Side-chain recognition between a nanobody and an Algoriphagus DUF4783 protein

A surface that mixes charges, amides and exposed backbone with a few nonpolar groups poses a problem of exchange: any polar group that a binder covers gives up water and needs something in return. The site considered here, on a DUF4783 domain-containing protein from Algoriphagus, is such a surface.

Target sequence: MIYLILAAFISLGNPVDEVKVESIDPIVEALDRGSSSELAQYFDSSIQLNLNGKQGSYSSSQAEQVLKEFFRQNPPNSFAVVYSSQKNSRVNSYVGNYQSINRLFKVFLKVNEKDNSIRLYSLEFVAG

Starting nanobody: QVQLVESGGGLVQAGGSLRLSCTASGYTGIFYTMAWYRQAPGKERELVAAIFSGGKAYYADSVKGRFTISRDNTKNTVSLQMDSLKPEDTAVYYCNAREGYDGDRPGPSFWGQGTQVTVSS

Modelled complex:
Amino acid sequence: MIYLILAAFISLGNPVDEVKVESIDPIVEALDRGSSSELAQYFDSSIQLNLNGKQGSYSSSQAEQVLKEFFRQNPPNSFAVVYSSQKNSRVNSYVGNYQSINRLFKVFLKVNEKDNSIRLYSLEFVAG
Amino acid sequence: QVQLVESGGGLVQAGGSLRLSCTASGYTGIFYTMAWYRQAPGKERELVAAIFSGGKAYYADSVKGRFTISRDNTKNTVSLQMDSLKPEDTAVYYCNAREGYDGDRPGPSFWGQGTQVTVSS
């Protein structure tokens, strides 16, 4: 009896709200495929890049071209997130392993959530 | 001990096809990557295609849709099927194989001596 009432209350706190928050899975998949064009769909209006010590602030289109060349030189076998950190109950920083043909990179990425979407504003590749 | 031997190079007319093959001896495991690089006179060596042990492949933009890389892990053989060849594909093609990572350190890589591909117009 009480369980049926609790089931009704549970539907009020439904998981749909969590599904509205966009996942970083498309960003992870773009990195795993080495696709600058797919990744660029998630750039903020400008993005900080650090590509193995080559740093800069770029427009979305400039960053897409710079990353296209980086992925040509460092084709990925795999990319996987190994750490994330949380601020105000939202994950906004990620660390991953990018295994390329010749070397491993640690990848640091930072995102903002805006209007139920995720925008990438910082991306760093550090050779390990 | 590890030796890579390429075969299948030669002279071909534009629009034709060639199949390169490379076999590794002296290694009993599965290489992390096997790849084809090429070097034209006066140019730097460039990656043409790579294939990881799990079968994922990468291609340079200039060869996508025309070249196909494949590997046979039981024979430690990598092949490059080259279709719709262009004069710009003329180069020495090198086989490369790399052992897997040991922690963060990339394993050693090995090179073949190369095979000439010449595409005439």

Numbering is sequential along each chain and follows no antibody scheme. All structures and outcomes come from computation, with no experimental measurement.

The site spans helices bearing target D32, K68 and R72, strands bearing N77, Q99 and R103, and loops containing P75, P76 and I101. The nanobody meets it with all three complementarity-determining regions (CDRs) and part of its framework. Each design is made from, and compared with, the best so far, called the parent.

1. The Y101→F + D102→K variant is set against the starting nanobody, and its predicted binding is far superior. In CDR3, Y101 hydrogen-bonds to the backbone of target S100, R103 and L104 and rests against R103. F101 gives up those bonds and lies across target Q99, N102, R103 and L104. Binder position 102 has no lasting contact with either charge. Broader packing may explain the gain, but its effect cannot be separated from the charge reversal. Both swaps are carried forward.

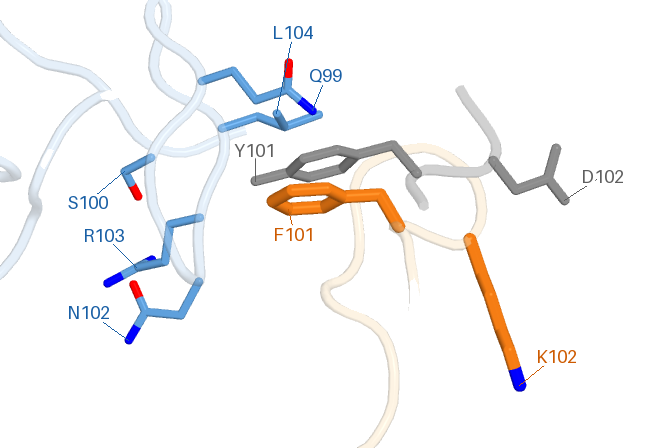
Y101→F + D102→K, with old side chains in gray, new ones in orange, and target Q99, S100, N102, R103 and L104 in blue. These views use one predicted model apiece and draw its polar contacts as dashes; only those that persist from model to model count as bonds in the text.

2. Computationally, the binder carrying F101→L + P106→S binds less favorably than the parent. Leucine keeps none of the ring's steady contacts, while serine, also in CDR3, touches target N102 as proline does. Binder D104 gains a backbone hydrogen bond with target L104, but binder R105 approaches the like charge of target R103. Lost packing and repulsion may both contribute, and neither swap is kept.

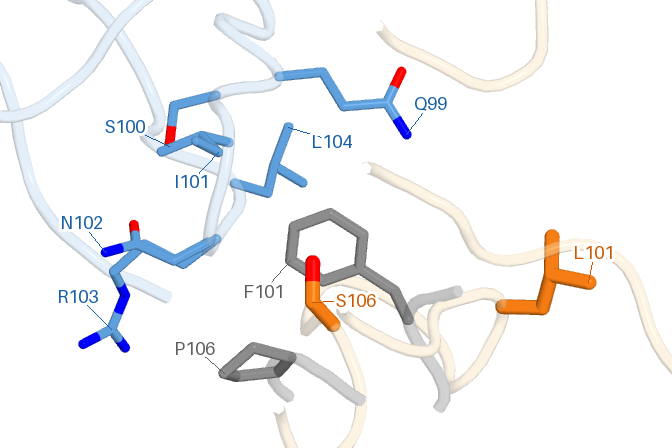
F101→L + P106→S beside target Q99 through L104.

3. When you put F52→V into the binder, predicted affinity falls sharply. F52, in CDR2, lies against target P76, N77 and I101, bridging two segments of the site. The valine variant cannot be placed reliably on the target, so its contacts are unknown. A short, branched side chain probably cannot span the gap, and the parent stands.

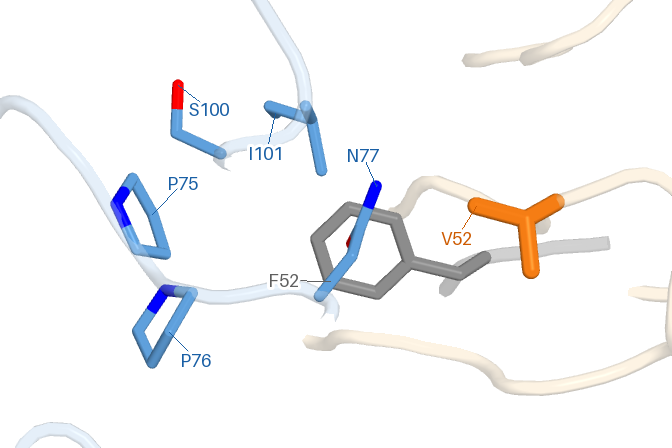
F52→V with target P75, P76, N77, S100 and I101.

4. Set against the parent, the Y58→M variant is far inferior in modelled binding. Tyrosine and methionine both meet target P75 from this CDR2 position, so the contacts alone do not explain the loss. A flat, rigid ring may suit the face of a proline better than a flexible thioether does. The swap is dropped.

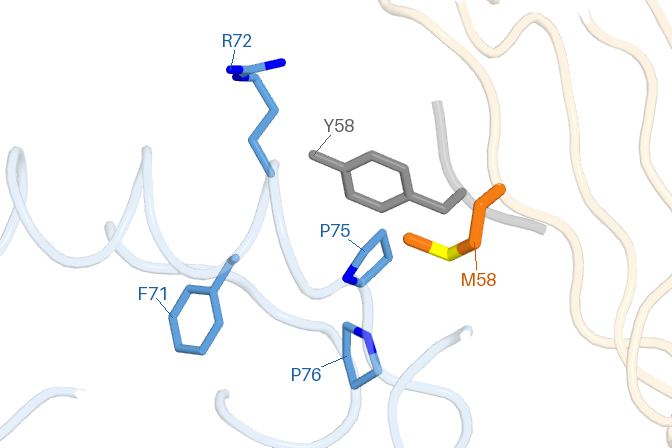
Y58→M near target F71, R72, P75 and P76.

5. The binder carrying F52→W is computed to bind less well than the parent. Tryptophan retains target P76, N77 and I101 and adds P75, but binder F101 loses touch with target Q99. The larger ring may shift the nanobody enough to loosen the fit elsewhere. F52 stays.

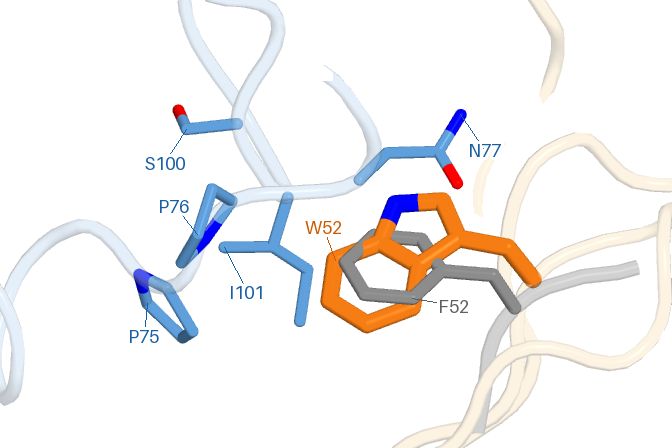
F52→W with target P75, P76, N77, S100 and I101.

6. With Y32→S in the binder, expected affinity drops steeply. In the parent, this CDR1 tyrosine lies against target N77, Q99 and I101 and hydrogen-bonds to the backbone of S100. Serine makes no persistent contact. It also has a hydroxyl, but apparently lacks the reach and surface that the ring provides, and Y32 is retained.

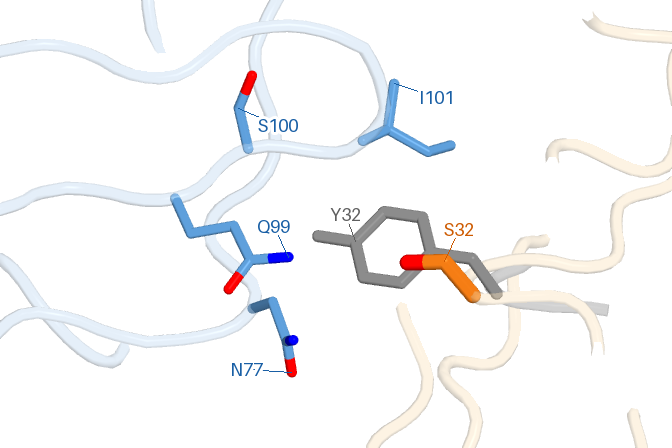
Y32→S beside target N77, Q99, S100 and I101.

7. The Y58→F variant is compared with the parent, and its predicted binding is superior. Where tyrosine meets only target P75, phenylalanine settles among G34, F71, R72, P75 and P76. In the framework, E46 gains a salt bridge to target R72 and D61 packs against target K68, although binder D104 leaves target G128. Removing a hydroxyl that is costly to bury plausibly lets the ring sit deeper. This design becomes the parent.

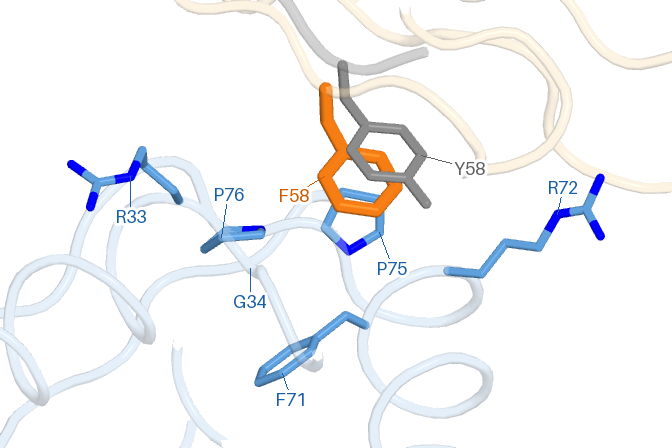
Y58→F among target R33, G34, F71, R72, P75 and P76.

8. Computationally, the binder carrying R98→Y + G103→V compares very unfavorably with the parent. Both original CDR3 residues make only glancing contact, R98 with target I101 and N102, and G103 with target L104. No dependable arrangement emerges for the variant. Losing a charge or restricting the loop could be responsible, but the two swaps cannot be judged separately here. Both are discarded.

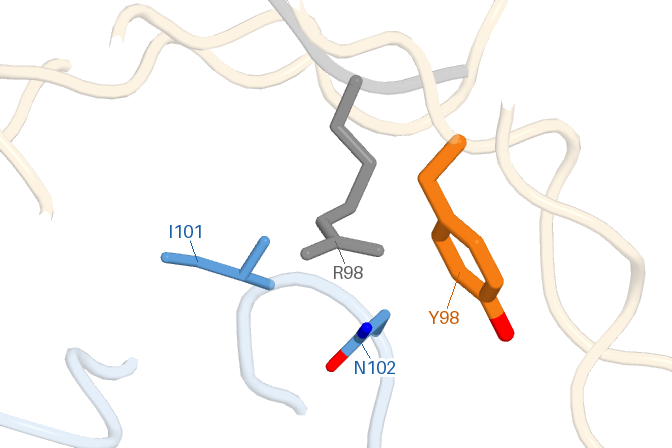
The R98→Y swap near target I101 and N102.

9. When you put Y32→L into the binder, modelled affinity falls a long way. The parent's tyrosine now hydrogen-bonds to target Q99 as well as the S100 backbone. Leucine forms neither bond and merely grazes target N77, Q99 and I101. Taken with the serine result, this suggests that the position needs a ring and a polar tip together. The parent is unchanged.

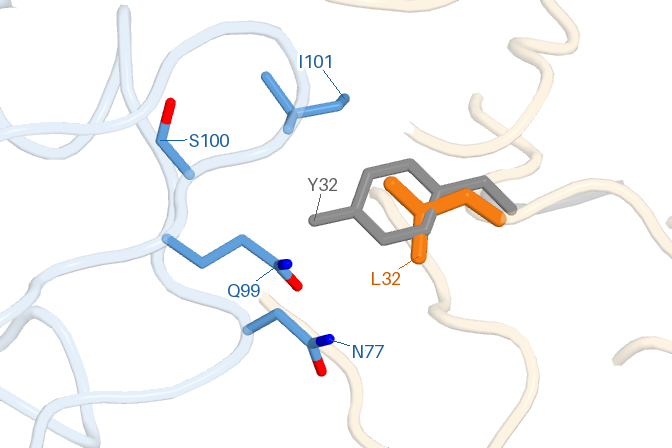
Y32→L beside target N77, Q99, S100 and I101.

10. Set against the parent, the G103→L variant shows far inferior predicted binding. Leucine, like glycine, only brushes target L104, so the contacts offer no explanation. Glycine can adopt backbone angles that other residues resist, and CDR3 may depend on that freedom, which would also fit design 8. G103 is kept.

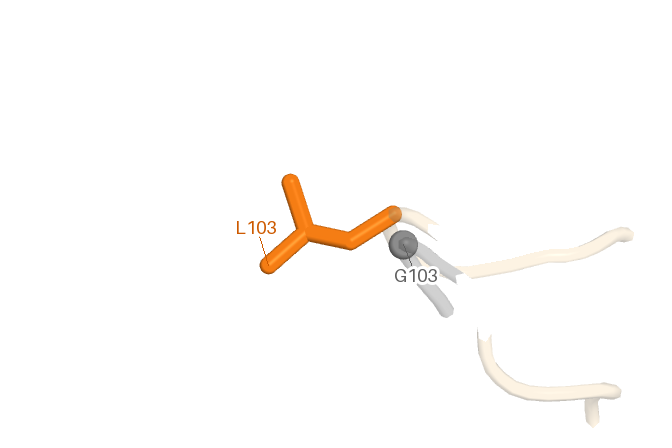
G103→L, with no target residue near enough to be drawn.

11. The binder carrying F58→L is computed to bind much less favorably than the parent. Phenylalanine fills the patch formed by target G34, F71, R72, P75 and P76, whereas the leucine variant finds no well-defined placement. As methionine suggests in design 4, hydrophobicity seems insufficient without the shape of a ring. F58 remains.

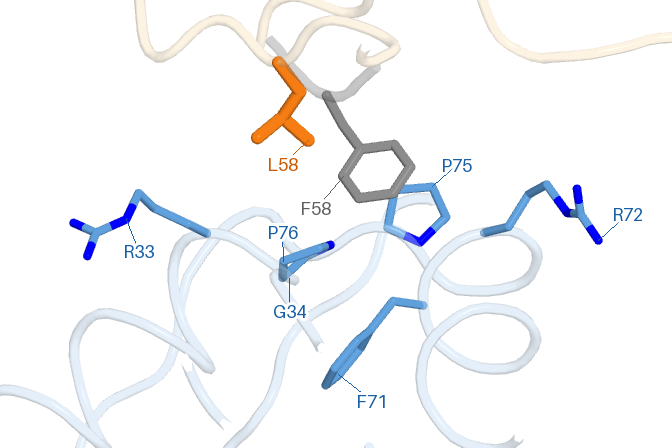
F58→L among target R33, G34, F71, R72, P75 and P76.

12. With F101→R in the binder, predicted affinity declines greatly. Arginine holds none of the ring's contacts with target Q99, N102, R103 and L104, and binder Y32 loses its packing against target N77. A flexible cation is probably a poor match for a patch that already contains target R103. The swap is not kept.

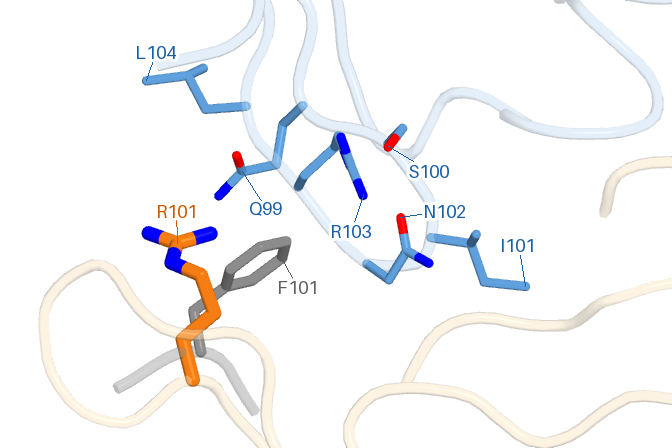
F101→R beside target Q99 through L104.

13. The T33→A variant is set against the parent, and its modelled binding is superior. Both side chains touch target I101 from CDR1, but with alanine present, binder R98 gains a hydrogen bond to the backbone of that isoleucine. The smaller residue may let the target loop settle more closely while preserving the nonpolar contact. The swap is carried forward.

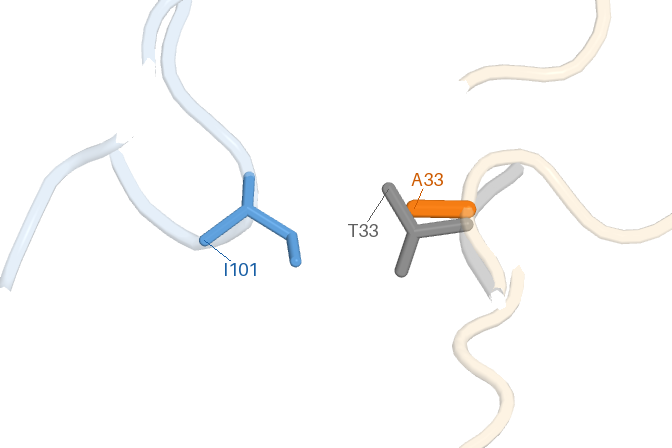
T33→A next to target I101.

14. Computationally, the binder carrying F58→R + F101→W binds far less well than the parent. R58 hydrogen-bonds to the backbone of target D32 and P76, but its packing shrinks to P75. W101 keeps target N102, R103 and L104 and loses Q99. Binder R98 gains a hydrogen bond to target N102, yet binder A33 parts from target I101, and framework E46 and L47 lose their salt bridge and packing with target R72. The new bonds apparently fail to repay these losses, though neither swap can be blamed alone. The parent stands.

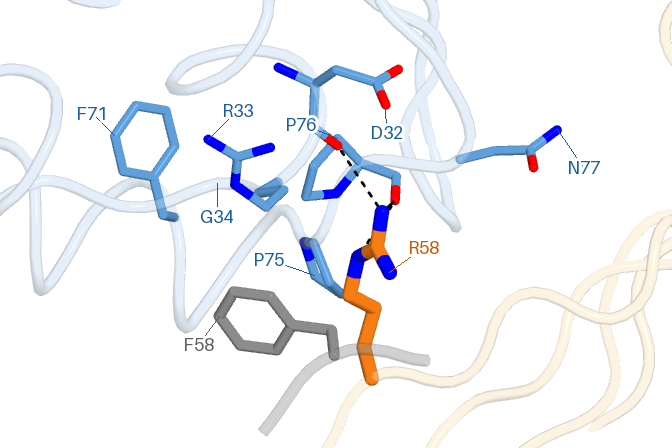
The F58→R swap with target D32, R33, G34, F71, P75, P76 and N77.

15. When you put F52→Q into the binder, expected affinity falls steeply. The variant's position on the target is too uncertain to assign contacts. A flexible, polar amide is presumably a poor substitute for a ring lying against target P76, N77 and I101, and F52 is retained.

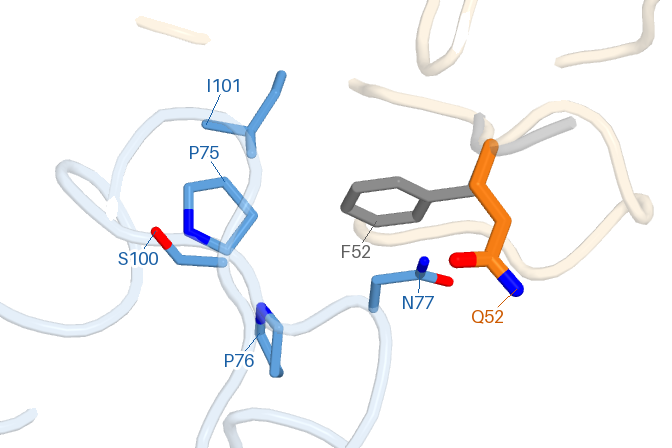
F52→Q laid onto the parent's pose, with target P75, P76, N77, S100 and I101.

The best design overall is design 13, which carries T33→A + Y58→F + Y101→F + D102→K. Its interface is modelled with confidence, and its predicted binding is far better than that of the starting nanobody.

Final sequence: QVQLVESGGGLVQAGGSLRLSCTASGYTGIFYAMAWYRQAPGKERELVAAIFSGGKAFYADSVKGRFTISRDNTKNTVSLQMDSLKPEDTAVYYCNAREGFKGDRPGPSFWGQGTQVTVSS

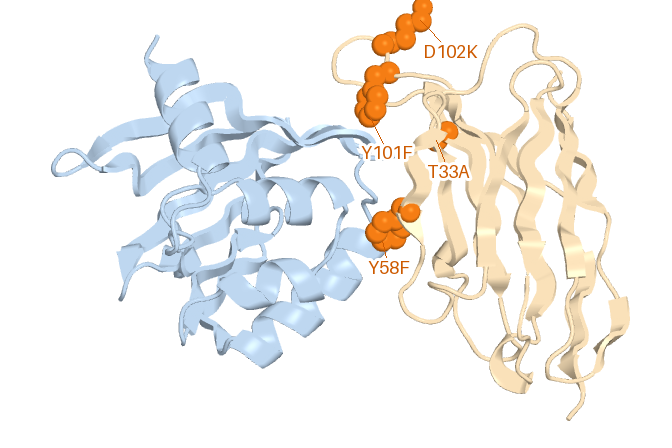
The final complex, with the target in pale blue, the binder in pale orange and the side chains that differ from the start as orange spheres.

For this target, the predictions favor an interface built on four aromatic binder residues. F52 bridges target P76, N77 and I101, F58 occupies the patch around target F71 and P75, and F101 covers target Q99 and N102 through L104. Phenylalanine is the best residue tried at each, although its advantage over tyrosine, leucine and tryptophan at 101 rests on paired swaps. At binder position 32, the preference is for tyrosine, which both packs and hydrogen-bonds.

Around these rings, the predictions favor small binder residues, alanine at 33 and glycine at 103. Salt bridges from binder K56 to target D32 and from binder E46 to target R72 accompany the best fit, though neither is tested directly. The changes to avoid are aliphatic or polar replacements for the rings, tryptophan at 52, bulk at 103, and arginine at 101 or, less certainly, at 58.